The difficulty with this site is that it's greasy and polar at once. Leucines, isoleucines and phenylalanines offer a surface to bury against, but arginine, lysine, aspartate and asparagine sit among them, and each loses water when a binder covers it. A good binder has to fill the greasy parts and still give the polar groups a partner. The target is the ATPase component of a bacterial ABC-type antimicrobial peptide transport system, the subunit type that hydrolyzes ATP to drive transport. The binder is a 65-residue helical minibinder. Every structure and every verdict below is computed; nobody has measured any of this binding.

Target sequence: MSTAVATPGVAEVPPGAEPVLETENLVKVYGRGASRFDALKGITLQIQRGESLAVVGKSGSGKSTLMHLLALLDQPSAGVVAMDGRPVSQLKAAEISQLRNERFGFVFQQFFLNPNQTVLENTVLPLKIAGVGRAERTRRGMAVLERLELADKAKNKATDLSGGQKQRVCIARALVNNPTVLFADEPTGNLDSATSAAVEDILFGLHRDEGITLVVVTHDDDLAAKCDRRVELQDGVVIADERVGTERDGARA

Starting binder: MTAYEKLVKMLENGEFGILYFIVYPFLPQKIVKKFFDINNEEFTEKLLKSFEEYPEDFEKVFSKL

Co-folded model of the target and the binder:
Amino acid sequence: MSTAVATPGVAEVPPGAEPVLETENLVKVYGRGASRFDALKGITLQIQRGESLAVVGKSGSGKSTLMHLLALLDQPSAGVVAMDGRPVSQLKAAEISQLRNERFGFVFQQFFLNPNQTVLENTVLPLKIAGVGRAERTRRGMAVLERLELADKAKNKATDLSGGQKQRVCIARALVNNPTVLFADEPTGNLDSATSAAVEDILFGLHRDEGITLVVVTHDDDLAAKCDRRVELQDGVVIADERVGTERDGARA
Amino acid sequence: MTAYEKLVKMLENGEFGILYFIVYPFLPQKIVKKFFDINNEEFTEKLLKSFEEYPEDFEKVFSKL
Repeated sequence: MSTAVATPGVAEVPPGAEPVLETENLVKVYGRGASRFDALKGITLQIQRGESLAVVGKSGSGKSTLMHLLALLDQPSAGVVAMDGRPVSQLKAAEISQLRNERFGFVFQQFFLNPNQTVLENTVLPLKIAGVGRAERTRRGMAVLERLELADKAKNKATDLSGGQKQRVCIARALVNNPTVLFADEPTGNLDSATSAAVEDILFGLHRDEGITLVVVTHDDDLAAKCDRRVELQDGVVIADERVGTERDGARA
Repeated sequence: MTAYEKLVKMLENGEFGILYFIVYPFLPQKIVKKFFDINNEEFTEKLLKSFEEYPEDFEKVFSKL
């Protein structure tokens, strides 16, 4: 029996384990001549399997650009992105697309749901694109919706849902292909504080209980504080990279 | 219905949310990068042009829809 998945990588990254994602001197430049913009100026970063990482910074800091490169949505101008120790520059374009579609889930600030389709139809879209037959994608979609307490909404249209429920459908869709890494771009930016907390509990529960690597891009300090690690960008460089909860509390005056 | 006809119908129906979702995670990098930092009007024109430029890449996705 090979069910050794009972020990998720939460807080237990084995010594010597390869990072799930890493960069080396990652550079991204847009434009030429007078319109040249150095969005990333040489970023070296390792993301451990099962880690939750917040990437923070102001608008224009490069945090979205870094996410795009880590998620294999774009190519660097220079430097290396590697997944599971393998530089992606060694992969053919089809192999990169396959990795992204099989290994990554995406949650965006915008819900990106089809209002004319049911919750289940929205949830299973990645499986449909992958050519999975109706019976199997229904089975897998219902299983994910059950994990997110939306199974009773499966036949509802997306327009019937609250913002928190819409974001839970987006999370379900991101999980339906059983990813190794979940990228969340401002995942609660459209939600009130109570609904945001509930959605964040789901995301961090998946990270803790199932060992999913979580990469959150946000400007929200409270959300960033829930991650294991915080990387701060300014003007295309990393200015801080620290474990969250390492403080400050050593001085009682 | 062809993949192109599906794309055009989705645009006519205003289904931009799902089209953004399809563009970002499912299309190749050479296509996806064209869509950073654009508005909805630019999105439509660029998407149709990109389909014409890379029809096989779009067919792999849109034929399944």

The first round combines Y24H + P25A + K33F + F36Y. On the binder, Y24 and K33 only graze the target, P25 packs on target F106 and its backbone hydrogen-bonds R100, and F36 packs on H68, L73 and D74. From what the model says, the set likely enhances binding, by a clear margin, and becomes the running best. Y36 keeps H68 and D74 and hydrogen-bonds the backbone of L73, while A25 has only loose contact with R100 and N101. H24 and F33 still just graze. Elsewhere E15 adds a hydrogen bond to N116, and I22 now packs on L125. Four mutations moved together, so none can claim the gain.

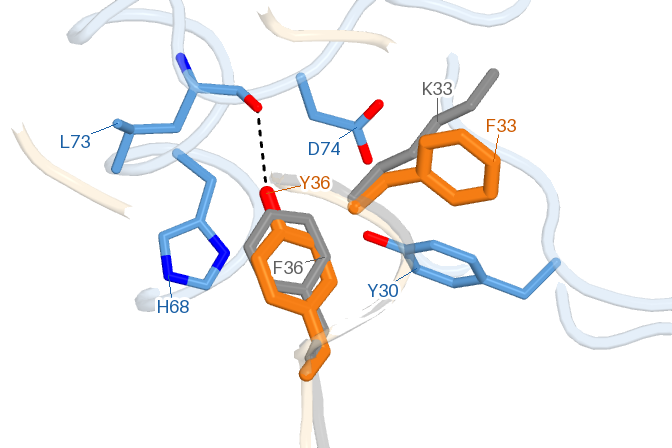
Close-up of F36Y and K33F, with the old side chains in gray, the new ones in orange and target residues Y30, H68, L73 and D74 in blue. Dashes in these pictures mark polar contacts in a single prediction; a bond that most other predictions lack is treated as absent in the text.

Next is T44A, on the binder's fourth helix, where the threonine has no steady contact with the target. In the model, this mutation renders the binder much less sticky toward the target, so the running best stays. A44 touches nothing on the target either, and the only listed loss is E15's hydrogen bond to N116. The contacts don't really explain so large a predicted drop.

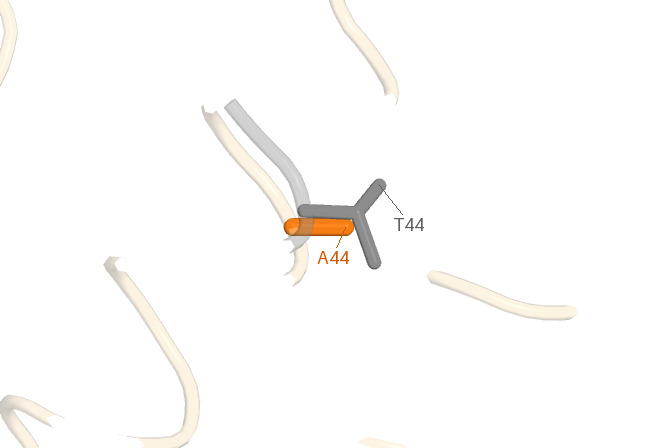
Close-up of T44A, where no target residue is close enough to be drawn.

The following round takes F21G + F26L + L27M + L65M. F21 packs on F108, L125 and R173; F26 on N101, P126 and I129; L27's backbone hydrogen-bonds R100; L65 packs on I129 and its backbone hydrogen-bonds K128. Set against the running best, the variant's predicted binding is found to be far inferior, and it is dropped. The model can't place it reliably, so there are no new contacts to read. Glycine has no side chain to replace a buried phenylalanine, which may be part of it, but the four changes can't be separated here.

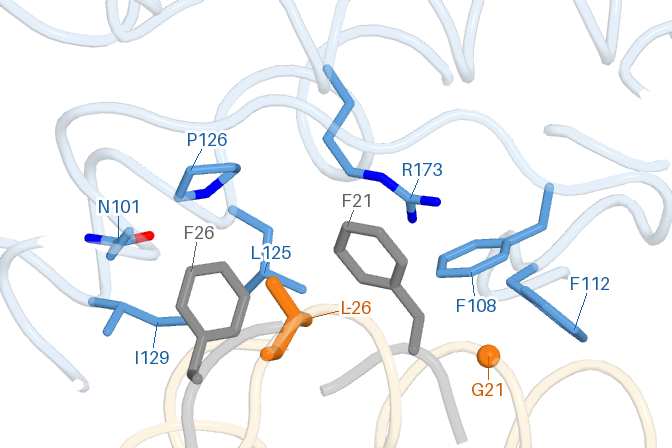
Close-up of F26L and F21G, with target residues N101, F108, F112, L125, P126, I129 and R173.

F26R changes just one of those positions, the phenylalanine on N101, P126 and I129. For the binder in complex with the target, this is predicted to be a strongly affinity-reducing change, and the running best is kept. Again the docked position is too uncertain to list contacts. The likely reason is that a charged arginine is a poor substitute for an aromatic ring against P126 and I129, with R100 close by to repel it.

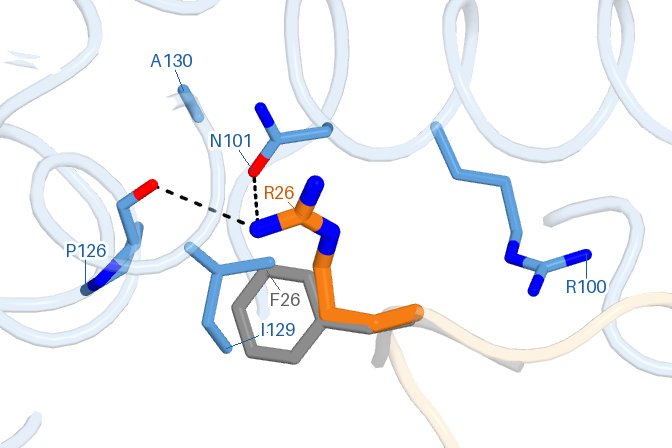
Close-up of F26R, with target residues R100, N101, P126, I129 and A130.

Now G17L + I22M + F21L + N13H. N13 and G17 lightly touch N116 and F112, F21 covers F108, L125 and R173, and I22 packs on L125. From what the model says, this combination likely diminishes binding, and severely, so it isn't carried forward. No trustworthy interface comes out of it. Losing the aromatic ring at 21 could matter, but with three other changes alongside, that stays a guess.

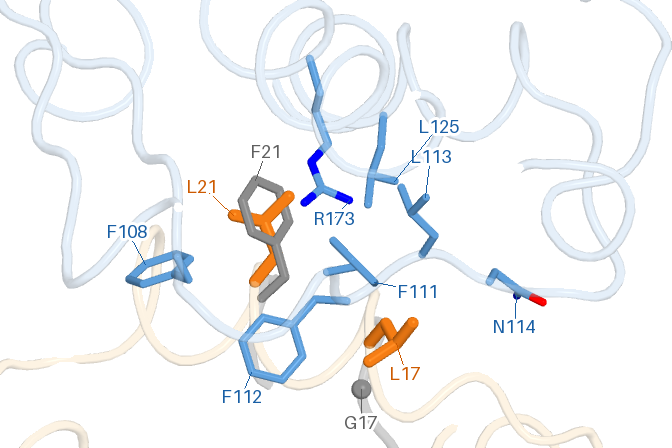
Close-up of F21L and G17L, with target residues F108, F111, F112, L113, N114, L125 and R173.

Another foursome: E15I + I22A + F26A + L65V. E15 hydrogen-bonds N114 and N116, I22 packs on L125, F26 fills the N101, P126 and I129 area, and L65 covers I129 while its backbone bonds K128. The model expects a binder far less sticky toward the target, and the running best stands. The pose is unreliable once more. The set removes a polar partner and shrinks three greasy side chains, which plausibly adds up, though no single change can be blamed.

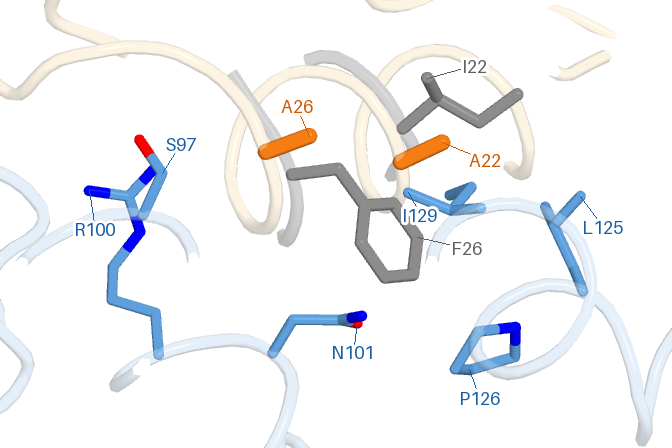
Close-up of F26A and I22A, with target residues S97, R100, N101, L125, P126 and I129.

Y36F is a single mutation. Y36 packs on H68 and D74, and its side chain hydrogen-bonds the backbone of L73. Set against the running best, the variant's predicted binding is found to be superior, by a clear margin, and it becomes the new running best. F36 gives up that hydrogen bond and packs on H68, L73 and D74. The inference is that burying a plain ring against L73 is worth more here than the hydroxyl's bond.

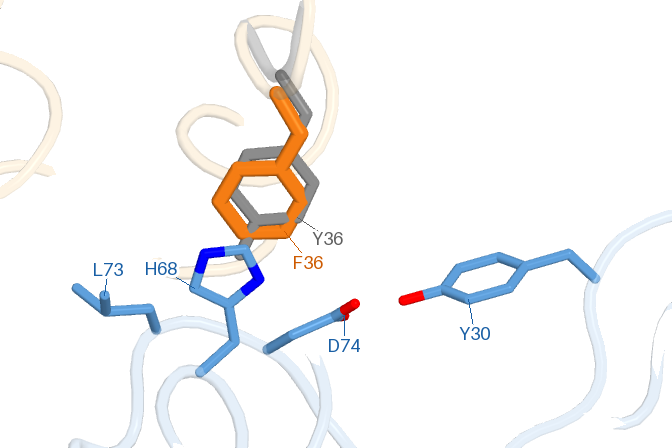
Close-up of Y36F, with target residues Y30, H68, L73 and D74.

L65M tests the C-terminal residue alone. L65 packs on I129, and its backbone hydrogen-bonds K128. For the complex, this is predicted to be an affinity-reducing change, plainly though not drastically, and L65 stays. M65 keeps both contacts and even adds L125, so the contact picture doesn't explain the loss. Methionine's greater flexibility is one possible cost.

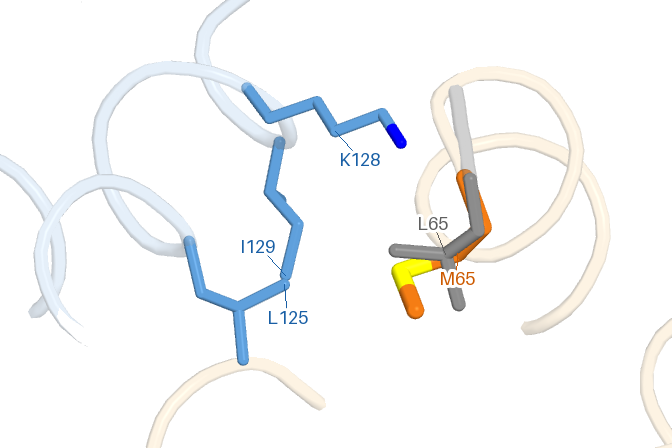
Close-up of L65M, with target residues L125, K128 and I129.

L27D is also a single change. L27 sits in the loop after helix 2, and its listed contact is a backbone hydrogen bond to R100. From what the model says, L27D likely diminishes binding by a wide margin, so the running best is unchanged. The model no longer settles on a clear docking. A backbone bond doesn't obviously depend on the side chain, and an acid near R100 might even look attractive, so the contacts leave this one unexplained.

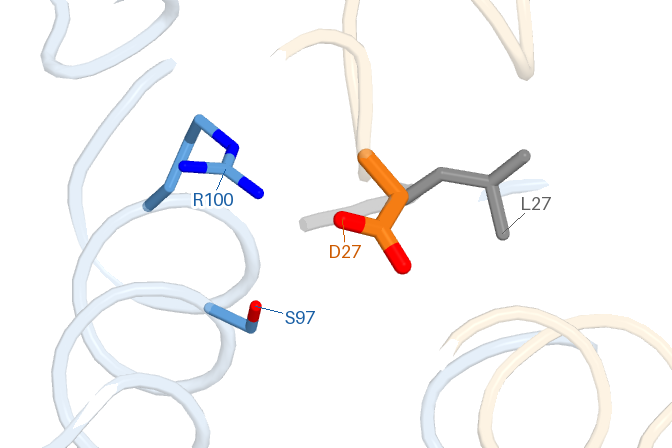
Close-up of L27D, with target residues S97 and R100.

F33R comes next. F33, on helix 3, only brushes L73 and D74. In the model, this mutation renders the binder clearly stickier toward the target, and it becomes the running best. R33 forms a salt bridge with D74 and a hydrogen bond to Q75, taking over from Q29, which gives up its own bond to Q75. The likely reason is simple: a positive charge now faces a negative one.

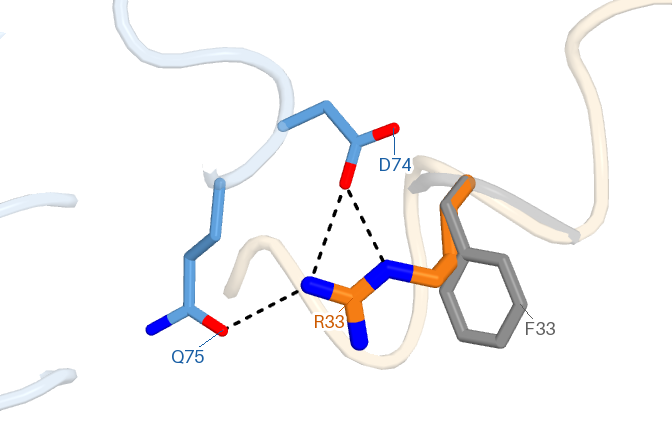
Close-up of F33R, with target residues D74 and Q75.

F26I returns to the phenylalanine on N101, P126 and I129, this time with a greasy replacement. Set against the running best, its predicted binding is found to be inferior, a plain loss rather than a collapse, and F26 stays. I26 still packs on I129 but loses N101 and P126. Its backbone now hydrogen-bonds R100, while H24's backbone no longer does. F21 also shifts from F108 to P126. Isoleucine is probably too small to cover what the ring covers.

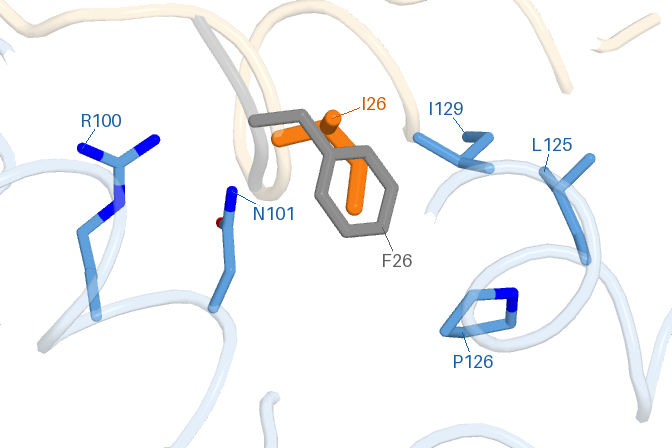
Close-up of F26I, with target residues R100, N101, L125, P126 and I129.

Then L27Y + Q29A + V32I + K60M. L27's backbone bonds R100; Q29's side chain hydrogen-bonds the backbone of L72 and D74 and packs on L72, L73, D74 and I96; V32 packs on L73; K60 grazes A94. For the complex, the set is predicted to be a strongly affinity-reducing change, and it is rejected. Y27 loses the bond to R100, and A29 keeps only a backbone bond to L73 and packing on D74. I32 still packs on L73, and M60 gains A94. Alanine can't replace glutamine's side-chain hydrogen bonds, a likely contributor, but the mutations aren't separated.

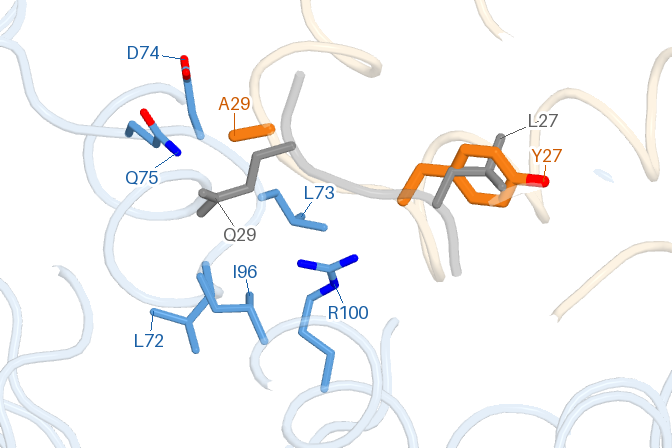
Close-up of Q29A and L27Y, with target residues L72, L73, D74, Q75, I96 and R100.

This round is E15D + R33N + K64H + L65K. E15 bonds N114 and N116, R33 holds D74 and Q75, K64 packs on I129, and L65 covers I129 with its backbone bonded to K128. From what the model says, the combination likely diminishes binding, again heavily, and the running best remains. No dependable pose survives. Removing R33's charge and putting a lysine near K128 both look unfavorable, but this round can't apportion the damage.

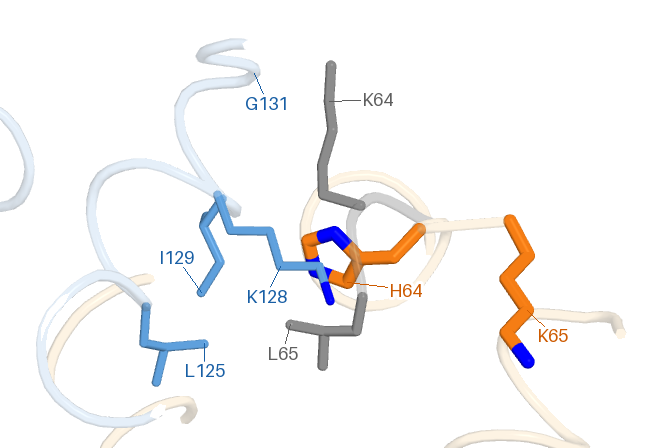
Close-up of K64H and L65K, with the variant laid onto the earlier design's pose and target residues L125, K128, I129 and G131.

G17E + I18V + Y20F + A25S works along helix 2. G17 lightly touches F112, I18 packs on N114 and L125, Y20 packs on F112, and A25 sits loosely by R100, N101 and F106. The model expects a binder no more or less sticky toward the target, so the running best is kept. E17 now packs on F112, V18 keeps N114 but drops L125, F20 holds F112, and S25 changes nothing. Small gains and losses may simply cancel.

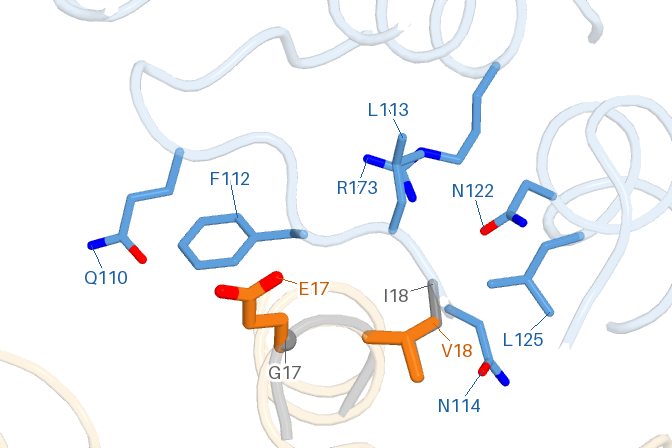
Close-up of I18V and G17E, with target residues Q110, F112, L113, N114, N122, L125 and R173.

I18E puts an acid where I18 packs on N114 and L125. Set against the running best, its predicted binding is found to be indistinguishable, and the design doesn't change. E18 keeps both contacts and adds a hydrogen bond to N114, while I22 loses L125. The new polar contact probably offsets the lost greasy one.

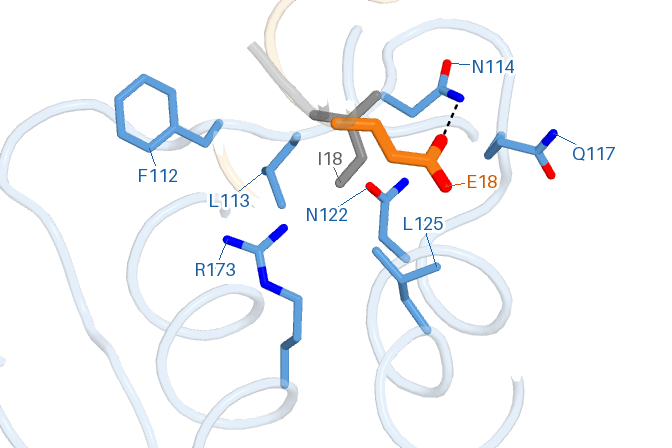
Close-up of I18E, with target residues F112, L113, N114, Q117, N122, L125 and R173.

R33N isolates one change from the earlier foursome. R33 makes the salt bridge to D74 and the hydrogen bond to Q75. For the complex, this is predicted to be a strongly affinity-reducing change, so R33 stays. The model loses its grip on the pose. Asparagine has no charge to offer D74, but the uncharged F33 was tolerated earlier, so charge alone may not account for the size of the drop.

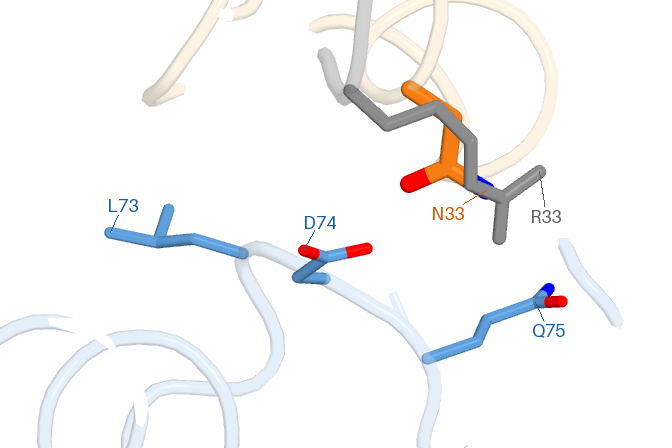
Close-up of R33N, with target residues L73, D74 and Q75.

I18Y revisits the spot on N114 and L125 with a large aromatic. From what the model says, I18Y likely has no effect on binding, and the running best stands. Y18 packs on L113, N114 and L125 and hydrogen-bonds Q117, but I22 loses L125 and V61 loses I129. Contacts gained at one place seem to be paid for at others.

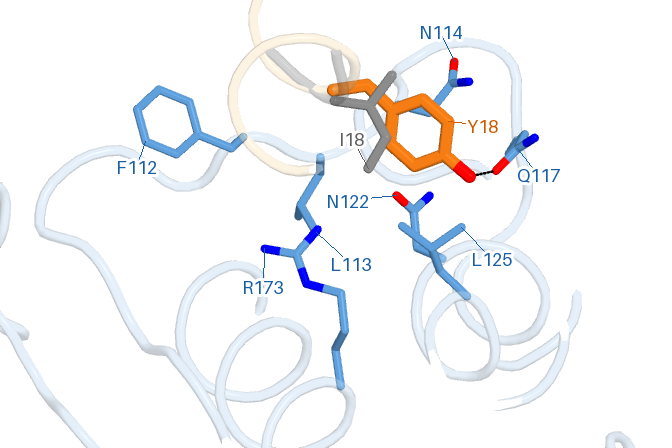
Close-up of I18Y, with target residues F112, L113, N114, Q117, N122, L125 and R173.

The overall best is therefore the F33R design, which differs from the start by Y24H + P25A + K33R and is predicted to bind far better than it.

Final binder: MTAYEKLVKMLENGEFGILYFIVHAFLPQKIVRKFFDINNEEFTEKLLKSFEEYPEDFEKVFSKL

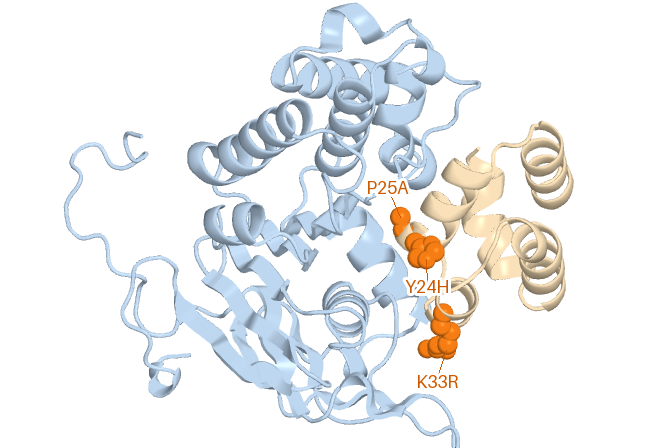
The whole final complex, with the target in pale blue, the binder in pale orange and the side chains that differ from the start as orange spheres.

So what does this target want? The predictions favor a large aromatic at binder position 26, over N101, P126 and I129: isoleucine there costs binding, arginine costs far more, and leucine and alanine appear only in failed sets. F21, over F108, L125 and R173, looks similar, but it was only ever changed in company. At 36, phenylalanine is favored over tyrosine, against H68, L73 and D74. At 33, arginine suits D74 and Q75 best of what was tried, and asparagine is to be avoided. Keep leucine at 65, by I129 and K128, since even methionine loses ground, and keep L27, where aspartate does badly for reasons the contacts don't show. Q29 and E15 look worth keeping for their hydrogen bonds to the L72–D74 stretch and to N114 and N116, with less certainty because they changed only in groups. Position 18 is forgiving: acid and aromatic both come out even, so it's a poor place to look for gains. And leave T44 alone: a residue that never touches the target can still matter to the prediction.